Designing a minibinder for a Bacillota Ser/Thr phosphatase family protein

The surface this binder covers spans loops and helices of a Ser/Thr phosphatase family protein from Bacillota, and it mixes positive charges with polar and hydrophobic groups. The 78-residue minibinder meets it mainly through its second helix, the following loop and its second strand. All structures here are computer models, and every effect on binding is predicted from them, not measured.

Target sequence: MIYAIADLHLDHTGKKSMEVFGKAWKNYQGKIKDYWENVICDDDLVLIPGDISWAMKLEDALKDLNLIESLPGQKILMKGNHDYWWQSLSKINSCQFKTLRFLQNTAYQFGCVGIAGTRAWSNTDLEHEKITEHEKKIFKRELIRLELSLKELTKLKSSFNIAMLHYPPFNRDGKLNEFAALMKEYNINCCIYGHLHGQGHKYIREGFIDGVEFHCVSGDYLSFRPKLIFKEV

Starting binder: QYSPDERAALVREAEREARERFGVNDPDDDRIRFATTERELQEAVDDVRDEFGDDEVDHQVEEYDLGDGLPLYAVIVE

Each variant carries a few swaps in the binder and is compared with the template, the best design up to that point.

What happens with glutamine in place of Arg49, aspartate in place of Glu51 and asparagine in place of Asp58? Binding is predicted to stay about the same. In the helix, position 49 trades contact with the target's Gln87 for a hydrogen bond to its Lys79, and Asp51 forms a salt bridge with target Lys137. In the loop, Asn58 keeps the hydrogen bonding to target Ser88 but leaves Gln87. The template stands.

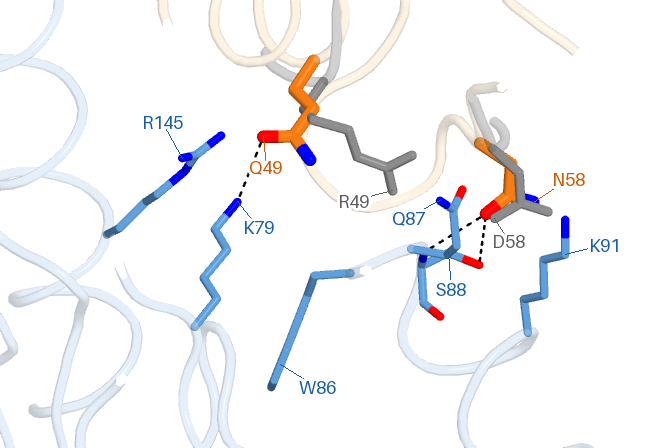
Asparagine at 58 and glutamine at 49 near target Lys79, Gln87, Ser88 and Lys91, with old side chains gray, new ones orange and target residues blue. Only one of the repeated predictions is pictured each time, with dashes for its possible hydrogen bonds; the text counts only contacts that most of the models share.

How does the binder fare with phenylalanine in place of Glu43 and glutamine in place of Arg49? The pair is predicted to be harmless, but no more. Glu43 lies against the target's His134 and Ile138, close to the like charge of its Glu135. Phenylalanine touches all of these without that repulsion, and Gln49 again reaches Lys79, while the binder's Arg39 loses contact with target Trp121. Neither swap is kept.

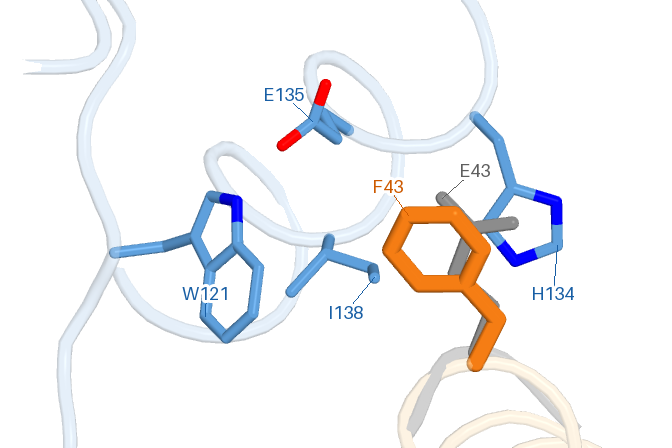
Phenylalanine at 43 beside target Trp121, His134, Glu135 and Ile138.

What comes of phenylalanine in place of Leu41 and isoleucine in place of Val45? Affinity is expected to change little. Leu41 rests against the target's Tyr84, and Phe41 extends to its Met56 as well. Isoleucine settles against Tyr84, which valine only grazes. However, the binder's His59 loses its hydrogen bond to the Tyr84 backbone, perhaps offsetting the added hydrophobic contact. The template is unchanged.

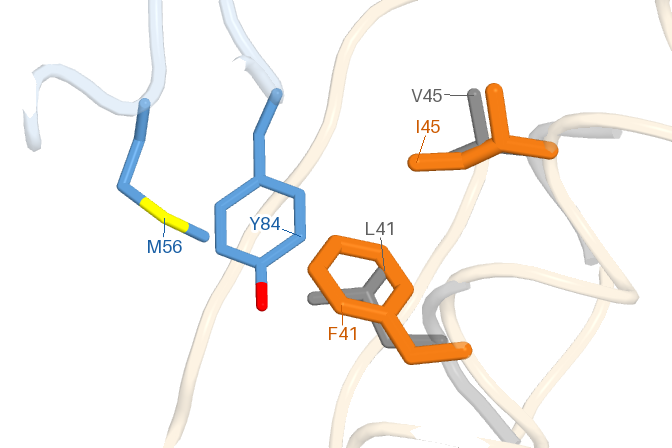
Phenylalanine at 41 and isoleucine at 45 with target Met56 and Tyr84.

What is the effect of tyrosine in place of Arg39, glutamine in place of Asp47 and aspartate in place of Val61? Together they are predicted to weaken binding greatly, and the complex cannot be modelled reliably. In the template, Arg39 touches target Trp121, Asp47 forms salt bridges with target Lys137 and Arg141, and Val61, on the second strand, lies against Met56. Losing those bridges or putting a charge beside methionine could each be costly, but no single swap can be blamed.

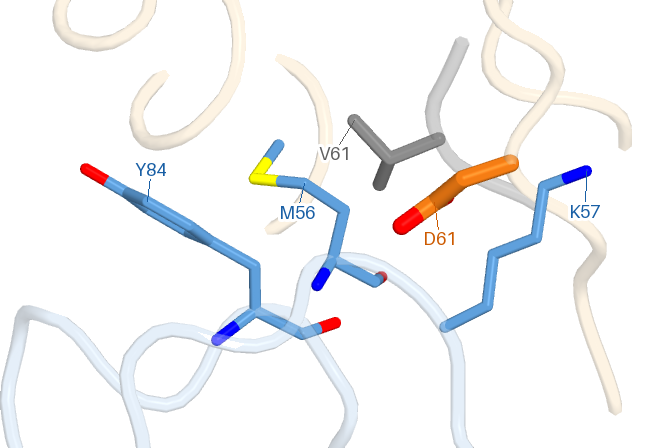
Aspartate at 61 near target Met56, Lys57 and Tyr84.

What about glycine in place of Leu41 and arginine in place of Asp58? These are predicted to be very harmful, and no dependable binding position emerges. Glycine removes the side chain that covers the target's Tyr84 and may loosen the helix. Arginine puts a long, positive group where aspartate hydrogen-bonds to Ser88, next to the target's positive Lys91. Either could explain the result.

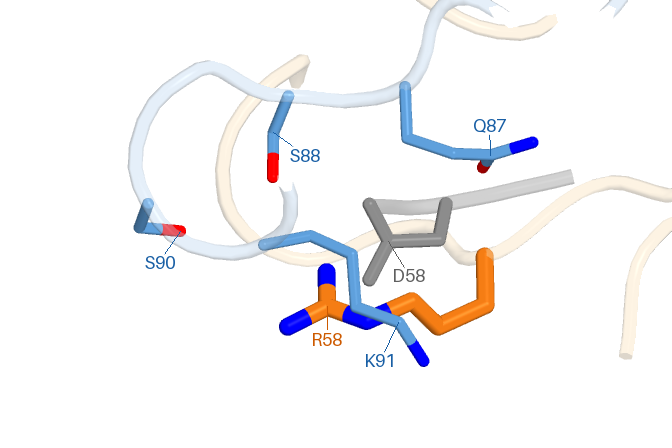
Arginine at 58 with target Gln87, Ser88, Ser90 and Lys91.

How does a variant do with tryptophan in place of Gln42, aspartate in place of Glu63 and leucine in place of Tyr73? It is expected to reduce affinity, and its placement on the target is uncertain. Gln42 hydrogen-bonds to the backbone of target Asn81 and lies against Tyr84, a spot that may not suit a bulky ring. Tyr73 contacts target Met56 and Glu63 just brushes it, so shortening them may also matter. The template stays.

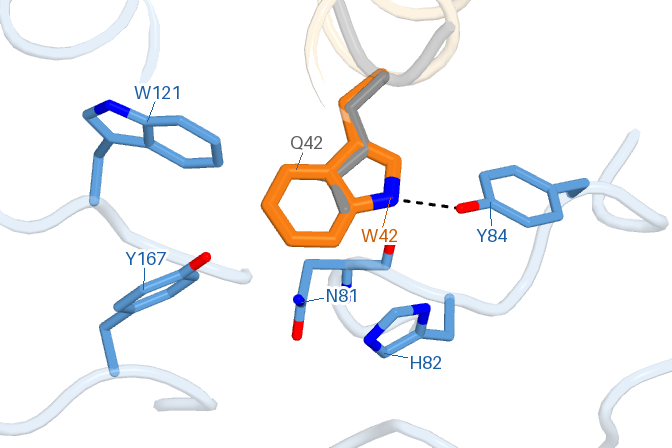
Tryptophan at 42 among target Asn81, His82, Tyr84, Trp121 and Tyr167.

What follows from phenylalanine in place of Glu43, glutamine in place of Arg49 and tyrosine in place of Asp50? This combination is predicted to strengthen binding greatly. Phe43 and Gln49 make the contacts seen earlier. Tyr50 gives up aspartate's salt bridge with target Arg141 but still lies against that side chain, and the binder's Asp46 gains a salt bridge with target Arg145, though it also nears the negative Glu142.

Because the first two swaps made little difference without it, tyrosine appears decisive, at least in their company. An aromatic ring can pair well with arginine's flat, charged end, which may be the reason. All three swaps enter the new template.

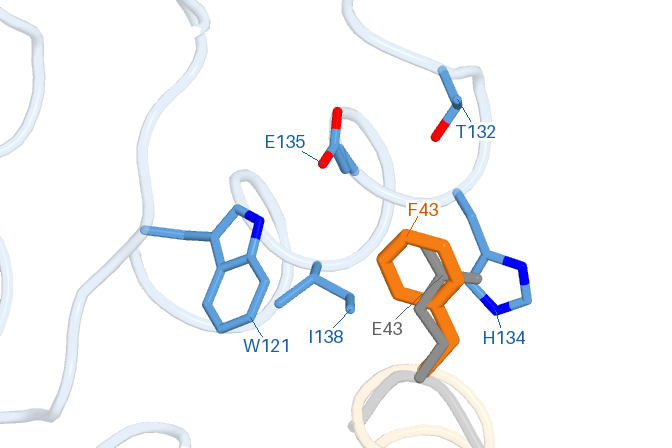
Phenylalanine at 43 with target Trp121, Thr132, His134, Glu135 and Ile138.

What results from methionine in place of Leu41 and glutamate in place of Gln49? The swaps are predicted to diminish binding. Leu41 in this template touches both Met56 and Tyr84 of the target, whereas methionine keeps only Tyr84, and the binder's His59 loses its bond to the Tyr84 backbone. Glu49 turns the hydrogen bond with Lys79 into a salt bridge, yet the pair still falls short and is dropped.

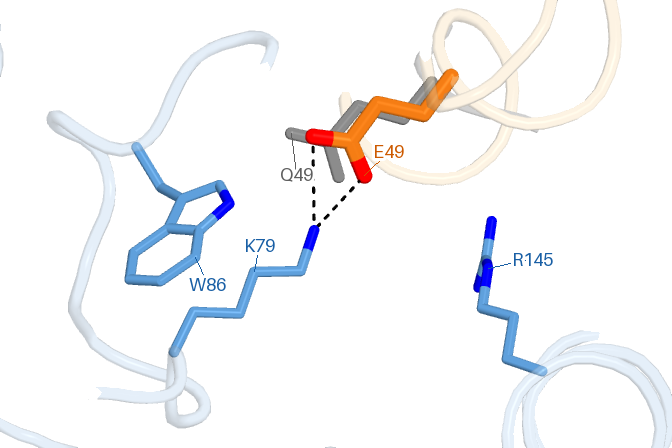
Glutamate at 49 near target Lys79, Trp86 and Arg145.

What happens with arginine in place of Tyr50, glutamate in place of Asp58 and aspartate in place of Glu62? A large loss of affinity is expected. Arg50 still touches target Arg141 but brings positive charge to an already positive patch, and the bridge from binder Asp46 to Arg145 disappears. The longer Glu58 loses Gln87 and the bond to the Ser88 backbone. Asp62 preserves the salt bridge with target Lys57, making the other two swaps likelier causes.

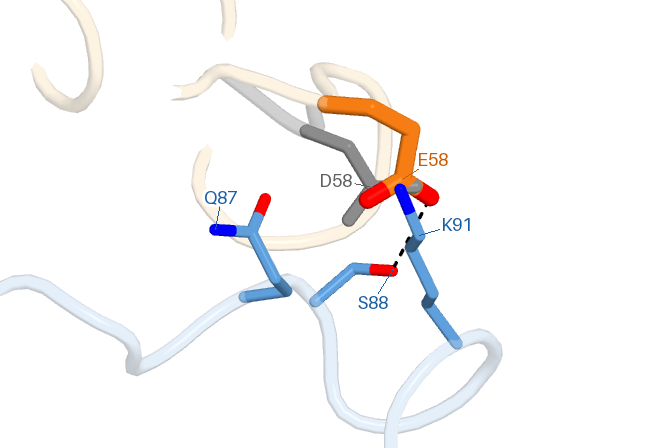
Glutamate at 58 with target Gln87, Ser88 and Lys91.

How do glycine in place of Val45, isoleucine in place of Val57 and aspartate in place of Glu78 work out? They are predicted to weaken binding sharply. Glycine loses valine's light touch on target Tyr84, and the binder's His59 no longer bonds to that residue's backbone. Position 57 still skims Ser88, and Asp78 retains the salt bridge with Lys91. These modest contact changes hardly explain so large a drop, though glycine may destabilize the helix.

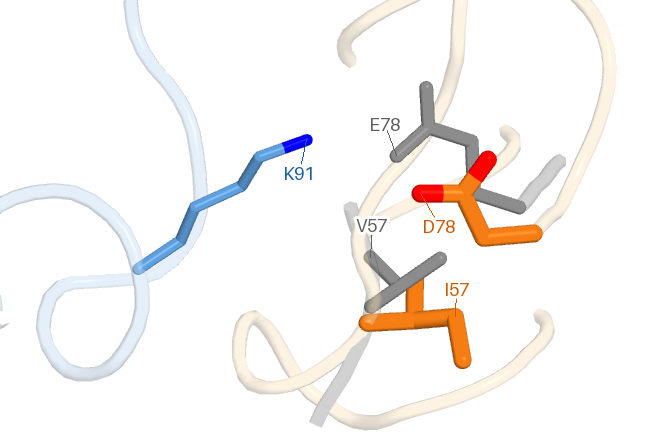
Aspartate at 78 and isoleucine at 57 with target Lys91.

What is the effect of aspartate in place of Glu38 and asparagine in place of Asp58? The pair is predicted to boost binding. Glu38 scarcely reaches the target's His82 and Tyr84, but the shorter aspartate hydrogen-bonds to both. Asn58 keeps the contacts with Gln87, Ser88 and Lys91. Elsewhere, the binder's Val45 closes against Tyr84, Gln49 bonds to the Trp86 backbone, and Gln42 shifts its hydrogen bonding to the Asn81 side chain. The new bonds suggest Asp38 matters more, although neither swap is tested alone. Both are carried forward.

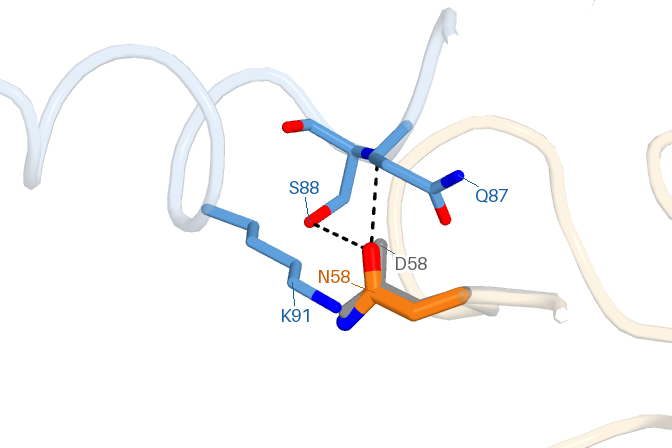
Asparagine at 58 beside target Gln87, Ser88 and Lys91.

What comes of phenylalanine in place of Leu41 and asparagine in place of Gln42? This variant is predicted to be very harmful to binding. Phe41 covers target Met56 and Tyr84 as leucine does. Asn42 bonds to the Asn81 backbone instead of its side chain and no longer reaches Trp121, while the binder's Asp38 loses its hydrogen bonds and Val45 leaves Tyr84. Since an earlier variant tolerates Phe41, suspicion falls on the shortened side chain at 42.

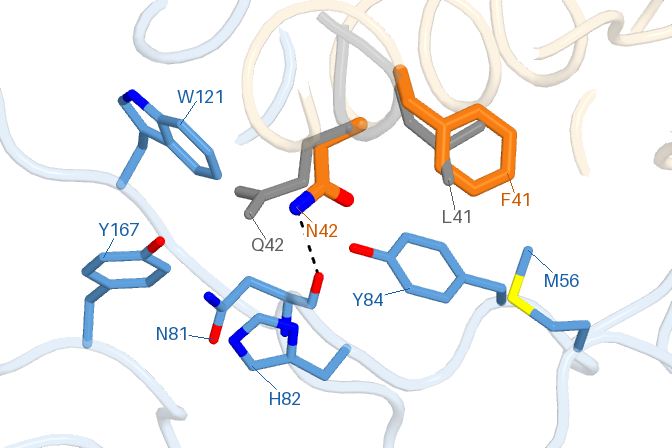
Asparagine at 42 and phenylalanine at 41 with target Met56, Asn81, His82, Tyr84 and Trp121.

How does the binder fare with aspartate in place of Tyr50 and alanine in place of Val61? The swaps are expected to reduce affinity substantially. Asp50 restores its salt bridge with target Arg141, but the binder's Glu51 loses its own bridge to that arginine, and Asp47 loses the one to Lys137. Ala61 still touches Met56, with less hydrophobic surface to offer. The result fits a preference for tyrosine at 50, though alanine may share the blame.

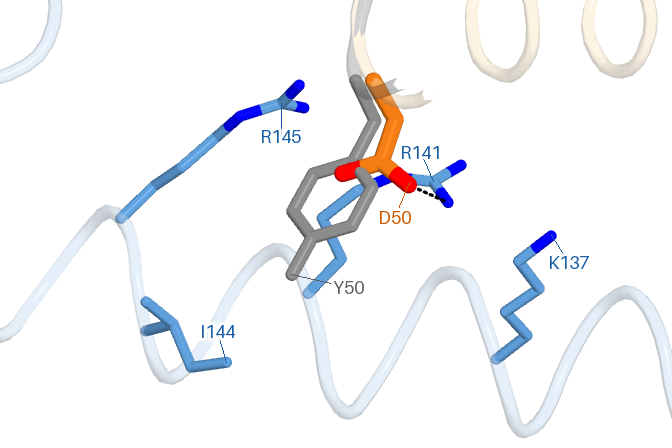
Aspartate at 50 with target Lys137, Arg141, Ile144 and Arg145.

What about glutamate in place of Arg21 and isoleucine in place of Pro71? They are predicted to be harmless, with no clear benefit. Neither position, in the first helix and third strand respectively, holds a lasting contact with the target before or after, which probably explains why so little changes. The template is retained.

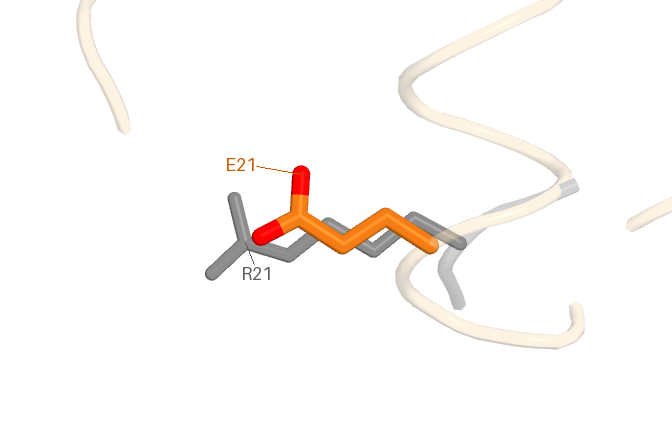
Glutamate at 21, with no target residue close enough to be drawn.

What results from alanine in place of Gln42 and asparagine in place of Tyr50? They are predicted to diminish binding severely, and the model yields no trustworthy arrangement. Alanine cannot supply glutamine's hydrogen bond to target Asn81 and is probably too short for Tyr84 and Trp121. Asparagine has no ring to lay against Arg141. How the loss divides between them is unknown.

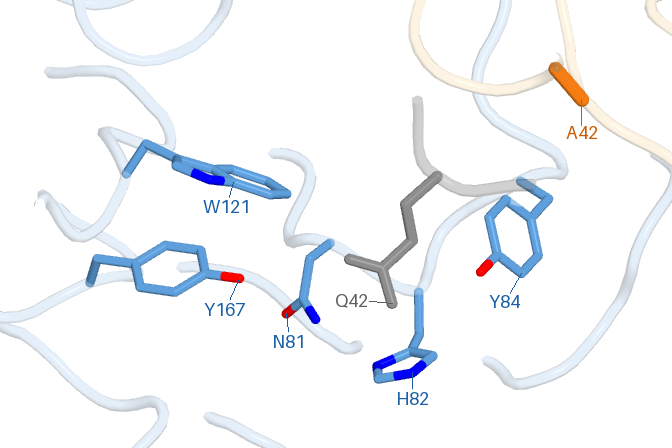
Alanine at 42, with the variant laid onto the template's pose, near target Asn81, His82, Tyr84 and Trp121.

The best design overall carries Asp38, Phe43, Gln49, Tyr50 and Asn58. It is predicted to bind far more strongly than the starting binder, and its interface is modelled with confidence.

Final binder: QYSPDERAALVREAEREARERFGVNDPDDDRIRFATTDRELQFAVDDVQYEFGDDEVNHQVEEYDLGDGLPLYAVIVE

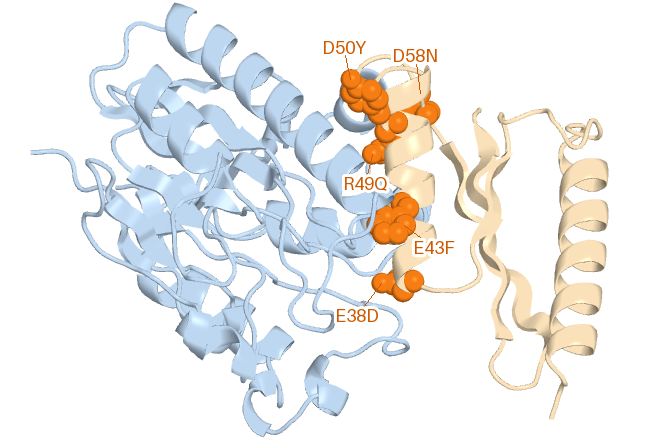
The final complex, with the target pale blue, the binder pale orange and side chains that differ from the start as orange spheres.

On the target's helical side, the predictions favor tyrosine at binder position 50 against Arg141, supported by acidic residues at 46, 47, 51 and 54 that pair with Arg119, Lys137, Arg141 and Arg145. Phenylalanine at 43 suits the surface around Ile138, without a demonstrated benefit of its own. Along the target's loops, they favor aspartate at 38 for His82 and Tyr84, glutamine at 42 for Asn81, and glutamine at 49 for Lys79. Hydrophobic side chains at 41, 45, 61 and 73 cover Tyr84 and Met56, His59 bonds to the target's backbone, and a short asparagine or aspartate at 58 engages Ser88.

The predictions argue against glycine in the binding helix, a shorter or bulkier residue at 42, long side chains at 58, a charged or small residue at 61, and giving up the ring at 50. These cautions come from combined swaps, so each is an inference. They also suggest that a new salt bridge is not, by itself, a sign of a better binder.